The target is a YCII-related domain-containing protein from Mycobacteriales.

Target sequence: MAEAGLWVAWGVPTRGRERSALDLLVETEGYLSDLQGRGRIEGFDRVVLKPQSIELGGFILIRGSKEQIDGLRRDHDFELWLTRVQLVADQVGVADAWLGDGIAEAVSLYEKALENLD

Starting minibinder sequence: SDKYEKEAEHIIQLLKNIGIDDEDLKSQLREAFGAKSEDAVLKLLKSARKKYKDPMTKSDFKKLAKFVKIFFYVAEKEDQ

Here is the predicted structure of the unmutated complex.
Amino acid sequence: MAEAGLWVAWGVPTRGRERSALDLLVETEGYLSDLQGRGRIEGFDRVVLKPQSIELGGFILIRGSKEQIDGLRRDHDFELWLTRVQLVADQVGVADAWLGDGIAEAVSLYEKALENLD
Amino acid sequence: SDKYEKEAEHIIQLLKNIGIDDEDLKSQLREAFGAKSEDAVLKLLKSARKKYKDPMTKSDFKKLAKFVKIFFYVAEKEDQ
Repeated sequence: MAEAGLWVAWGVPTRGRERSALDLLVETEGYLSDLQGRGRIEGFDRVVLKPQSIELGGFILIRGSKEQIDGLRRDHDFELWLTRVQLVADQVGVADAWLGDGIAEAVSLYEKALENLD
Repeated sequence: SDKYEKEAEHIIQLLKNIGIDDEDLKSQLREAFGAKSEDAVLKLLKSARKKYKDPMTKSDFKKLAKFVKIFFYVAEKEDQ
């Protein structure tokens, strides 16, 4: 089970760039599948939310080891992909995440912070 | 398959993603990257911002410029 992730979320396609956003969404499957096949990530999930909010259009969760996610963040082709997302969609959020067994690290850090308050 | 030639095509693709498909600009970008000139590339993007104010926002320009600056920082380190 992957212990780390990268969360990439967006609201709606930027006005006037709807075709480019759709094309990128379609291209993203091939790109991320290639990364997975090359062992650069463990997997990914693309989620396009049913229309309920203009602020919540969809997200992609990329899953891997901490080393895989850190390496991906330094990769120029991945940076290009992130830049494309930000140019064609509004309200893009990008965040590192703890997943699965990696959540134990987050809990441990939080517990340590509480001890320092006592 | 030179990294500078490849990067020119990356910038051209990013401009196309925001609605800018200008043959003169493409040629100028290829020349500027071929000359390995960060300043020439940034000046071209700034000129494109003025020419294409409607499709290219200030935020778009900042993202493109940041992408270019990071490329040249890394590329120049690799060339040393």

All structures and outcomes here are computed predictions, untested by experiment.

## Variant 1: K6→A

Binder K6, in helix 1, has no steady contact with the target. Between the starting design and the K6→A variant, neither is predicted to be the better binder. A6 makes no steady contact either, which probably explains the tie, although binder K63 gains a hydrogen bond to the backbone of target Q86. The starting design remains the current lead.

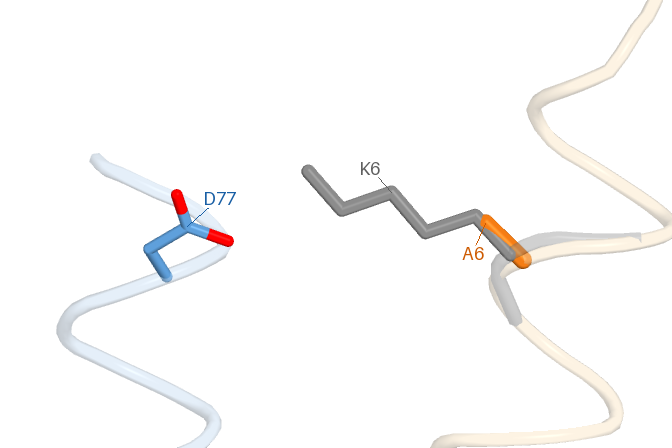
K6→A beside target D77, with the old side chain gray, the new one orange and the target residue blue. Here and below, any dashes link polar atoms that lie close in one sampled model; some don't hold up in repeat predictions, and the text doesn't count them.

## Variant 2: I18→W

Binder I18, in helix 1, rests against target R17 and L87. I'd call I18→W a heavy loser for predicted binding. The variant has no reliable placement on the target, perhaps because the indole is too large for the space isoleucine fills.

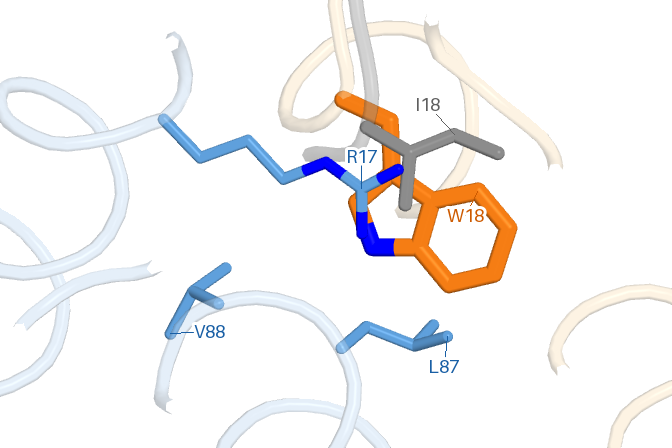
I18→W laid onto the earlier design's pose, with target R17, L87 and V88.

## Variant 3: L14→Y

Binder L14, in helix 1, nestles among target L80, T83, R84 and L87. The change to tyrosine is predicted to hurt binding badly. No convincing bound arrangement emerges, suggesting that this largely nonpolar patch cannot accommodate a rigid ring tipped with a hydroxyl.

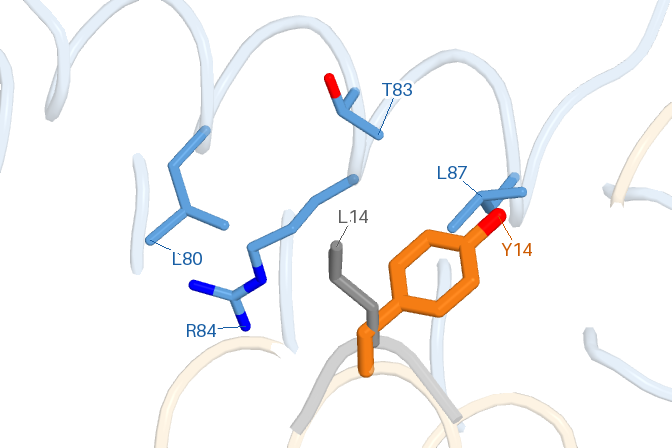
L14→Y laid onto the earlier design's pose, with target L80, T83, R84 and L87.

## Variant 4: N17→D

Binder N17, in helix 1, makes a backbone hydrogen bond to target S20 and touches target V88. Adding N17→D is expected to make binding much tighter. D17 keeps both contacts and forms a salt bridge with target R84, while binder L64 settles against target L87. The likely benefit is a complementary charge with almost no change in size. This variant becomes the current lead.

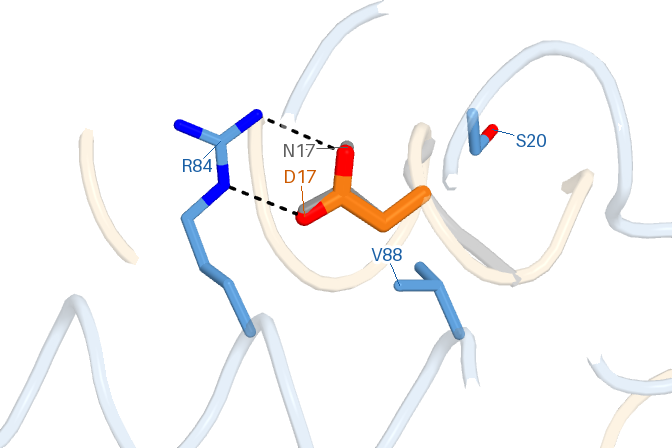
N17→D with target S20, R84 and V88.

## Variant 5: H10→W

Binder H10, in helix 1, leans on target L80. Status of H10→W: predicted affinity diminished versus the current lead. W10 reaches target H76 and D77 as well as L80, so the contacts alone do not explain the loss. H10 stays.

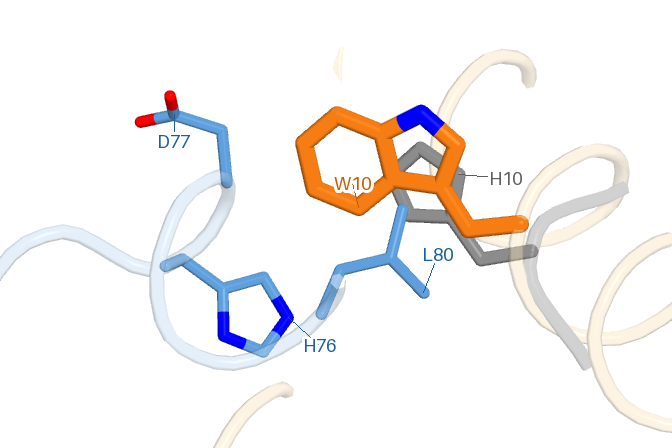
H10→W with target H76, D77 and L80.

## Variant 6: L64→K

Binder L64, in helix 4, now touches target L87. Of the current lead and the L64→K variant, the lead is by far the better predicted binder. The variant cannot be docked with confidence, possibly because a charge in nonpolar surroundings disrupts the interface or the binder's own packing.

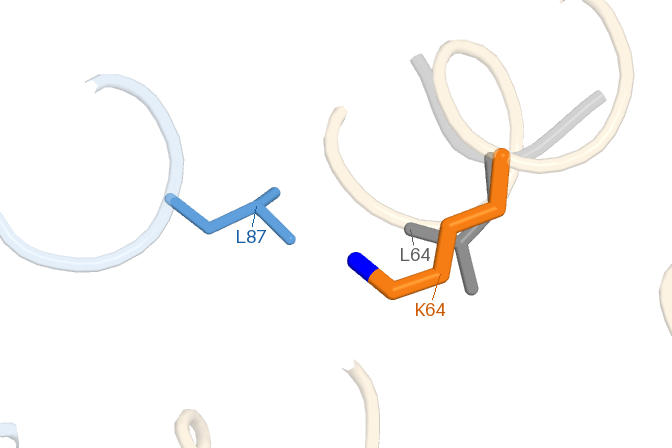
L64→K laid onto the earlier design's pose, with target L87.

## Variant 7: D60→L

Binder D60, in helix 4, forms a salt bridge with target R17 and lies against target L87. I'd call D60→L a major loser for modelled binding. The complex has no dependable geometry. Leucine cannot pair with the arginine, so the change probably removes an electrostatic anchor.

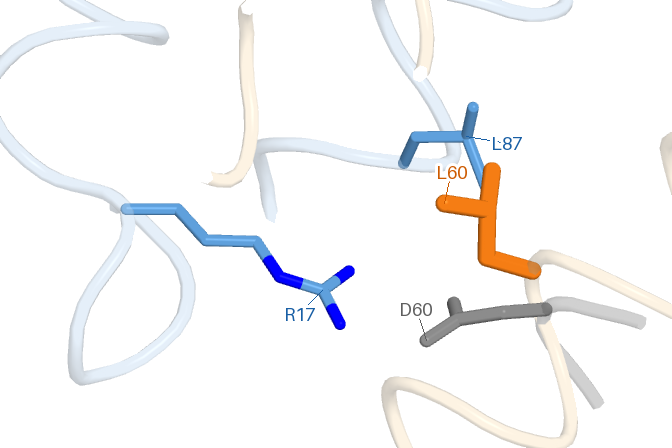
D60→L laid onto the earlier design's pose, with target R17 and L87.

## Variant 8: D60→Q

Binder D60, still in contact with target R17 and L87, changes to glutamine. This is predicted to hurt binding severely. Q60 touches target L87 and hydrogen-bonds to its backbone, but the salt bridge is gone.

Target R17 instead pairs with binder D54 and trades its backbone hydrogen bond with binder P55 for one with I18. Binder D17 loses target V88, and binder L64 loses target L87. Together, the two replacements suggest that position 60 needs its negative charge, and D60 stays.

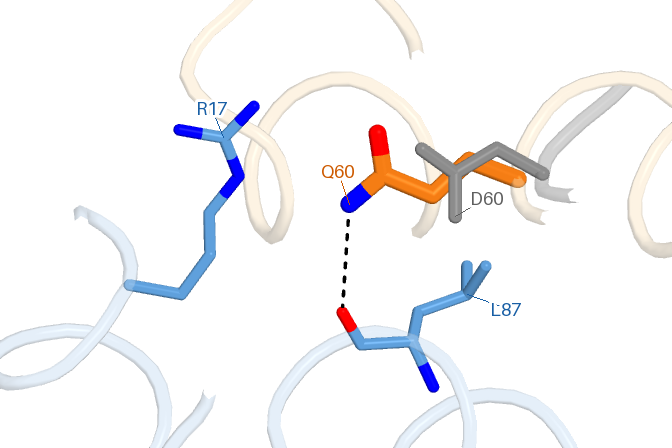
D60→Q with target R17 and L87.

## Variant 9: I70→N

Binder I70, in helix 4, touches target E79 in the starting design but has no steady partner in the current lead. Adding I70→N is expected to tighten binding. N70 hydrogen-bonds to target E79, and an amide plausibly suits that carboxylate better than a hydrocarbon does. The change joins N17→D in the current lead.

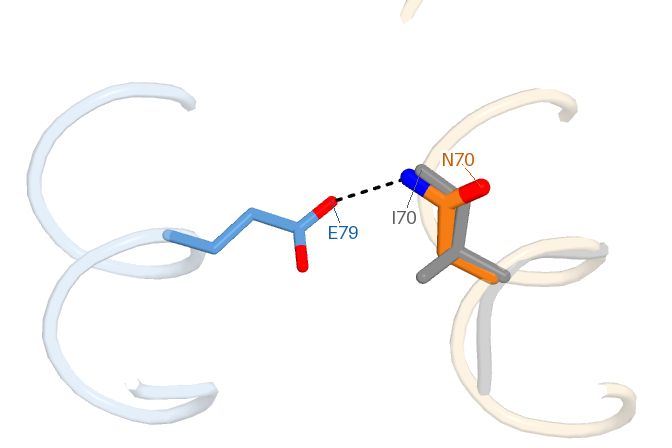
I70→N with target E79.

## Variant 10: E7→L

Binder E7, in helix 1, lies against target H76 and hydrogen-bonds to it. Status of E7→L: computed affinity sharply diminished. L7 holds no steady contact, and target H76 loses binder F67 while picking up binder V74. The glutamate may hold the histidine in place through a bond that leucine cannot make.

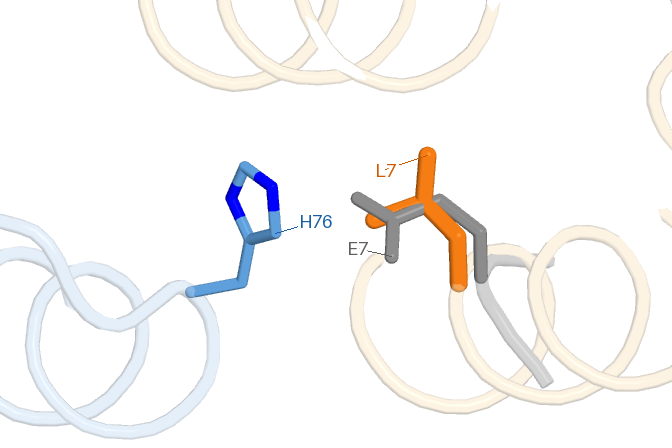
E7→L with target H76.

## Variant 11: L14→M

Binder L14 still sits among target L80, T83, R84 and L87. Variant L14→M, modelled against the target: essentially no change in affinity. M14 keeps the same partners, though binder E7 loses its packing against target H76. Flexible, nonpolar methionine apparently fits where tyrosine does not. The current lead keeps L14.

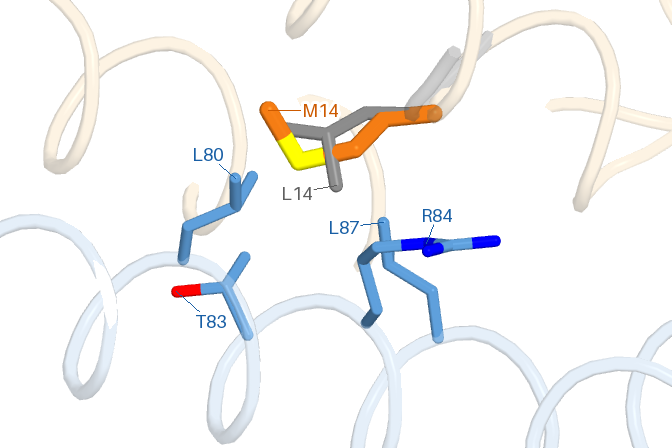
L14→M with target L80, T83, R84 and L87.

## Variant 12: P55→I

Binder P55, in a loop, makes a backbone hydrogen bond to target R17. Of the current lead and the P55→I variant, the better predicted binder is the variant. I55 makes the same bond and adds nothing, so the contacts leave the gain unexplained. Removing proline may let the loop relax. The change is carried into the current lead.

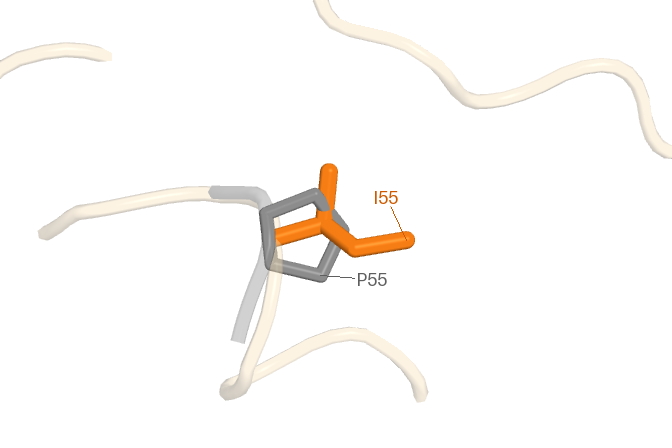
P55→I, with no target residue close enough to be drawn.

## Variant 13: K6→Y

Binder K6 only grazes target D77 in the current lead. Changing it to tyrosine leaves predicted binding about the same. Y6 finds no lasting partner, which, as with alanine, suggests a position peripheral to the interface. K6 stays.

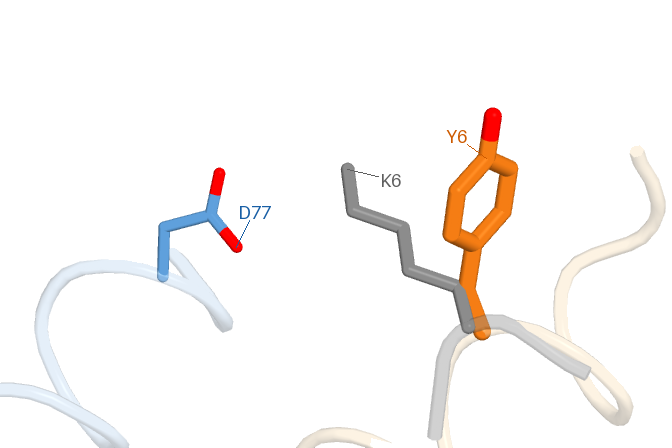
K6→Y with target D77.

## Variant 14: F67→L

Binder F67, in helix 4, lies across target H76, E79 and L80. Adding F67→L is expected to weaken binding. L67 keeps those partners, and binder N70 gains packing against target E79. However, binder Q13, L14 and D17 lose their respective contacts with target R84, T83 and V88. The larger ring may help seat helix 1 on the target, and F67 stays.

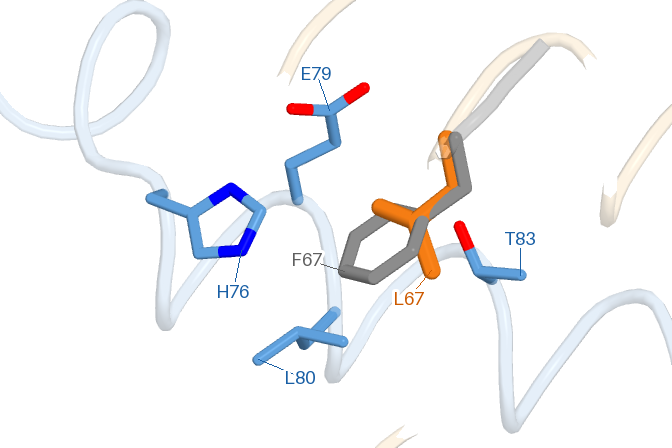
F67→L with target H76, E79, L80 and T83.

## Variant 15: D17→Q

Binder D17 has a salt bridge to target R84 alongside its contacts with target S20 and V88. Status of D17→Q: predicted affinity diminished versus the current lead. Q17 keeps S20 and V88 but meets R84 through a hydrogen bond and packing. Binder K63 gains a hydrogen bond to the backbone of target Q86, and binder F67 reaches target T83. Both asparagine and glutamine trail aspartate here, which points to charge as the advantage.

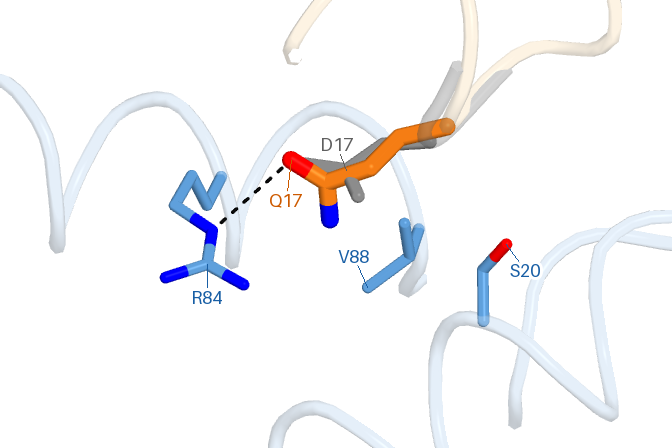
D17→Q with target S20, R84 and V88.

## Variant 16: Q13→Y

Binder Q13, in helix 1, rests on target R84. Variant Q13→Y, modelled against the target: a loss in affinity. Y13 keeps that packing and adds hydrogen bonds to target E27 and R84, so the contacts offer no clear cause. Q13 stays.

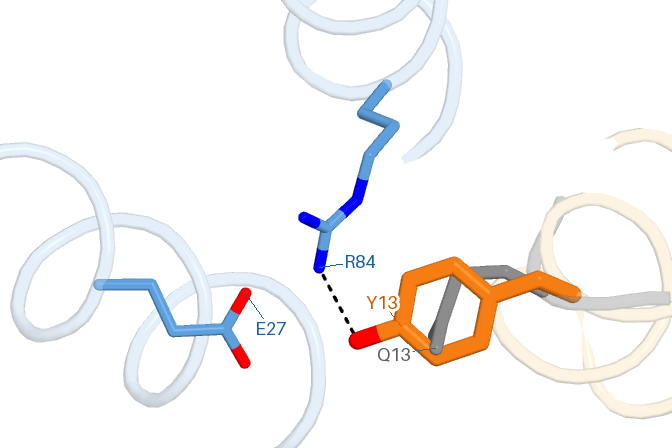
Q13→Y with target E27 and R84.

## Variant 17: I18→W

Binder I18, still against target R17 and L87, changes to tryptophan, now alongside binder D17, I55 and N70. I'd again call I18→W a heavy loser for predicted binding. No trustworthy bound position appears, consistent with a size limit that the other changes do not relieve.

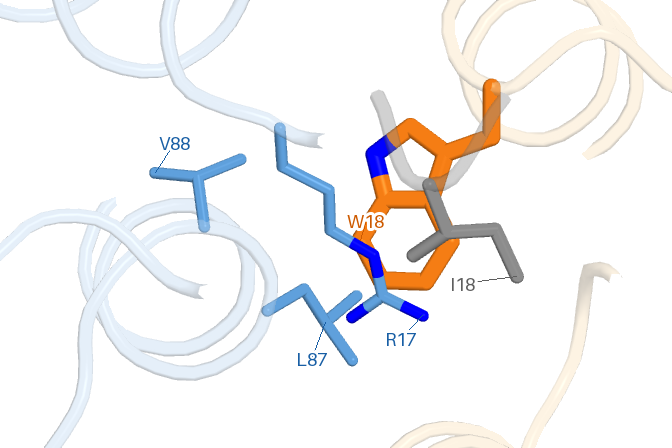
I18→W laid onto the earlier design's pose, with target R17, L87 and V88.

## What the predictions favor

The best design carries N17→D/P55→I/I70→N and is predicted to bind far better than the start.

Final sequence: SDKYEKEAEHIIQLLKDIGIDDEDLKSQLREAFGAKSEDAVLKLLKSARKKYKDIMTKSDFKKLAKFVKNFFYVAEKEDQ

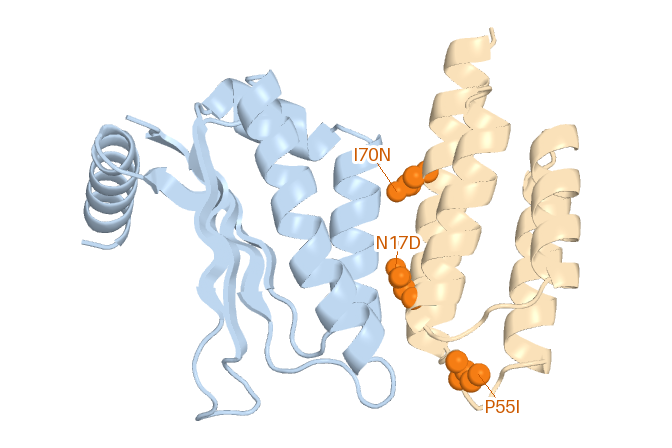
The final complex, with the target pale blue, the binder pale orange and the side chains of N17→D/P55→I/I70→N as orange spheres.

The predictions favor a closely fitted nonpolar center over target L80 and L87. On the binder, that means leucine or methionine at 14, compact isoleucine at 18 and phenylalanine at 67, with H10, Q13, K63 and F71 making the surrounding contacts.

Around that center, they favor matched polar partners: binder D17 for target R84, D60 for target R17, E7 for target H76 and N70 for target E79. Isoleucine is preferred to proline at binder position 55, while position 6 tolerates both replacements tried.

The binder changes to avoid are large aromatics at 10, 13, 14 and 18, loss of the acids at 7, 17 and 60, lysine at 64 and leucine at 67. Extra contacts alone do not reliably improve predicted binding to this target, and matching charge and size appears to matter more.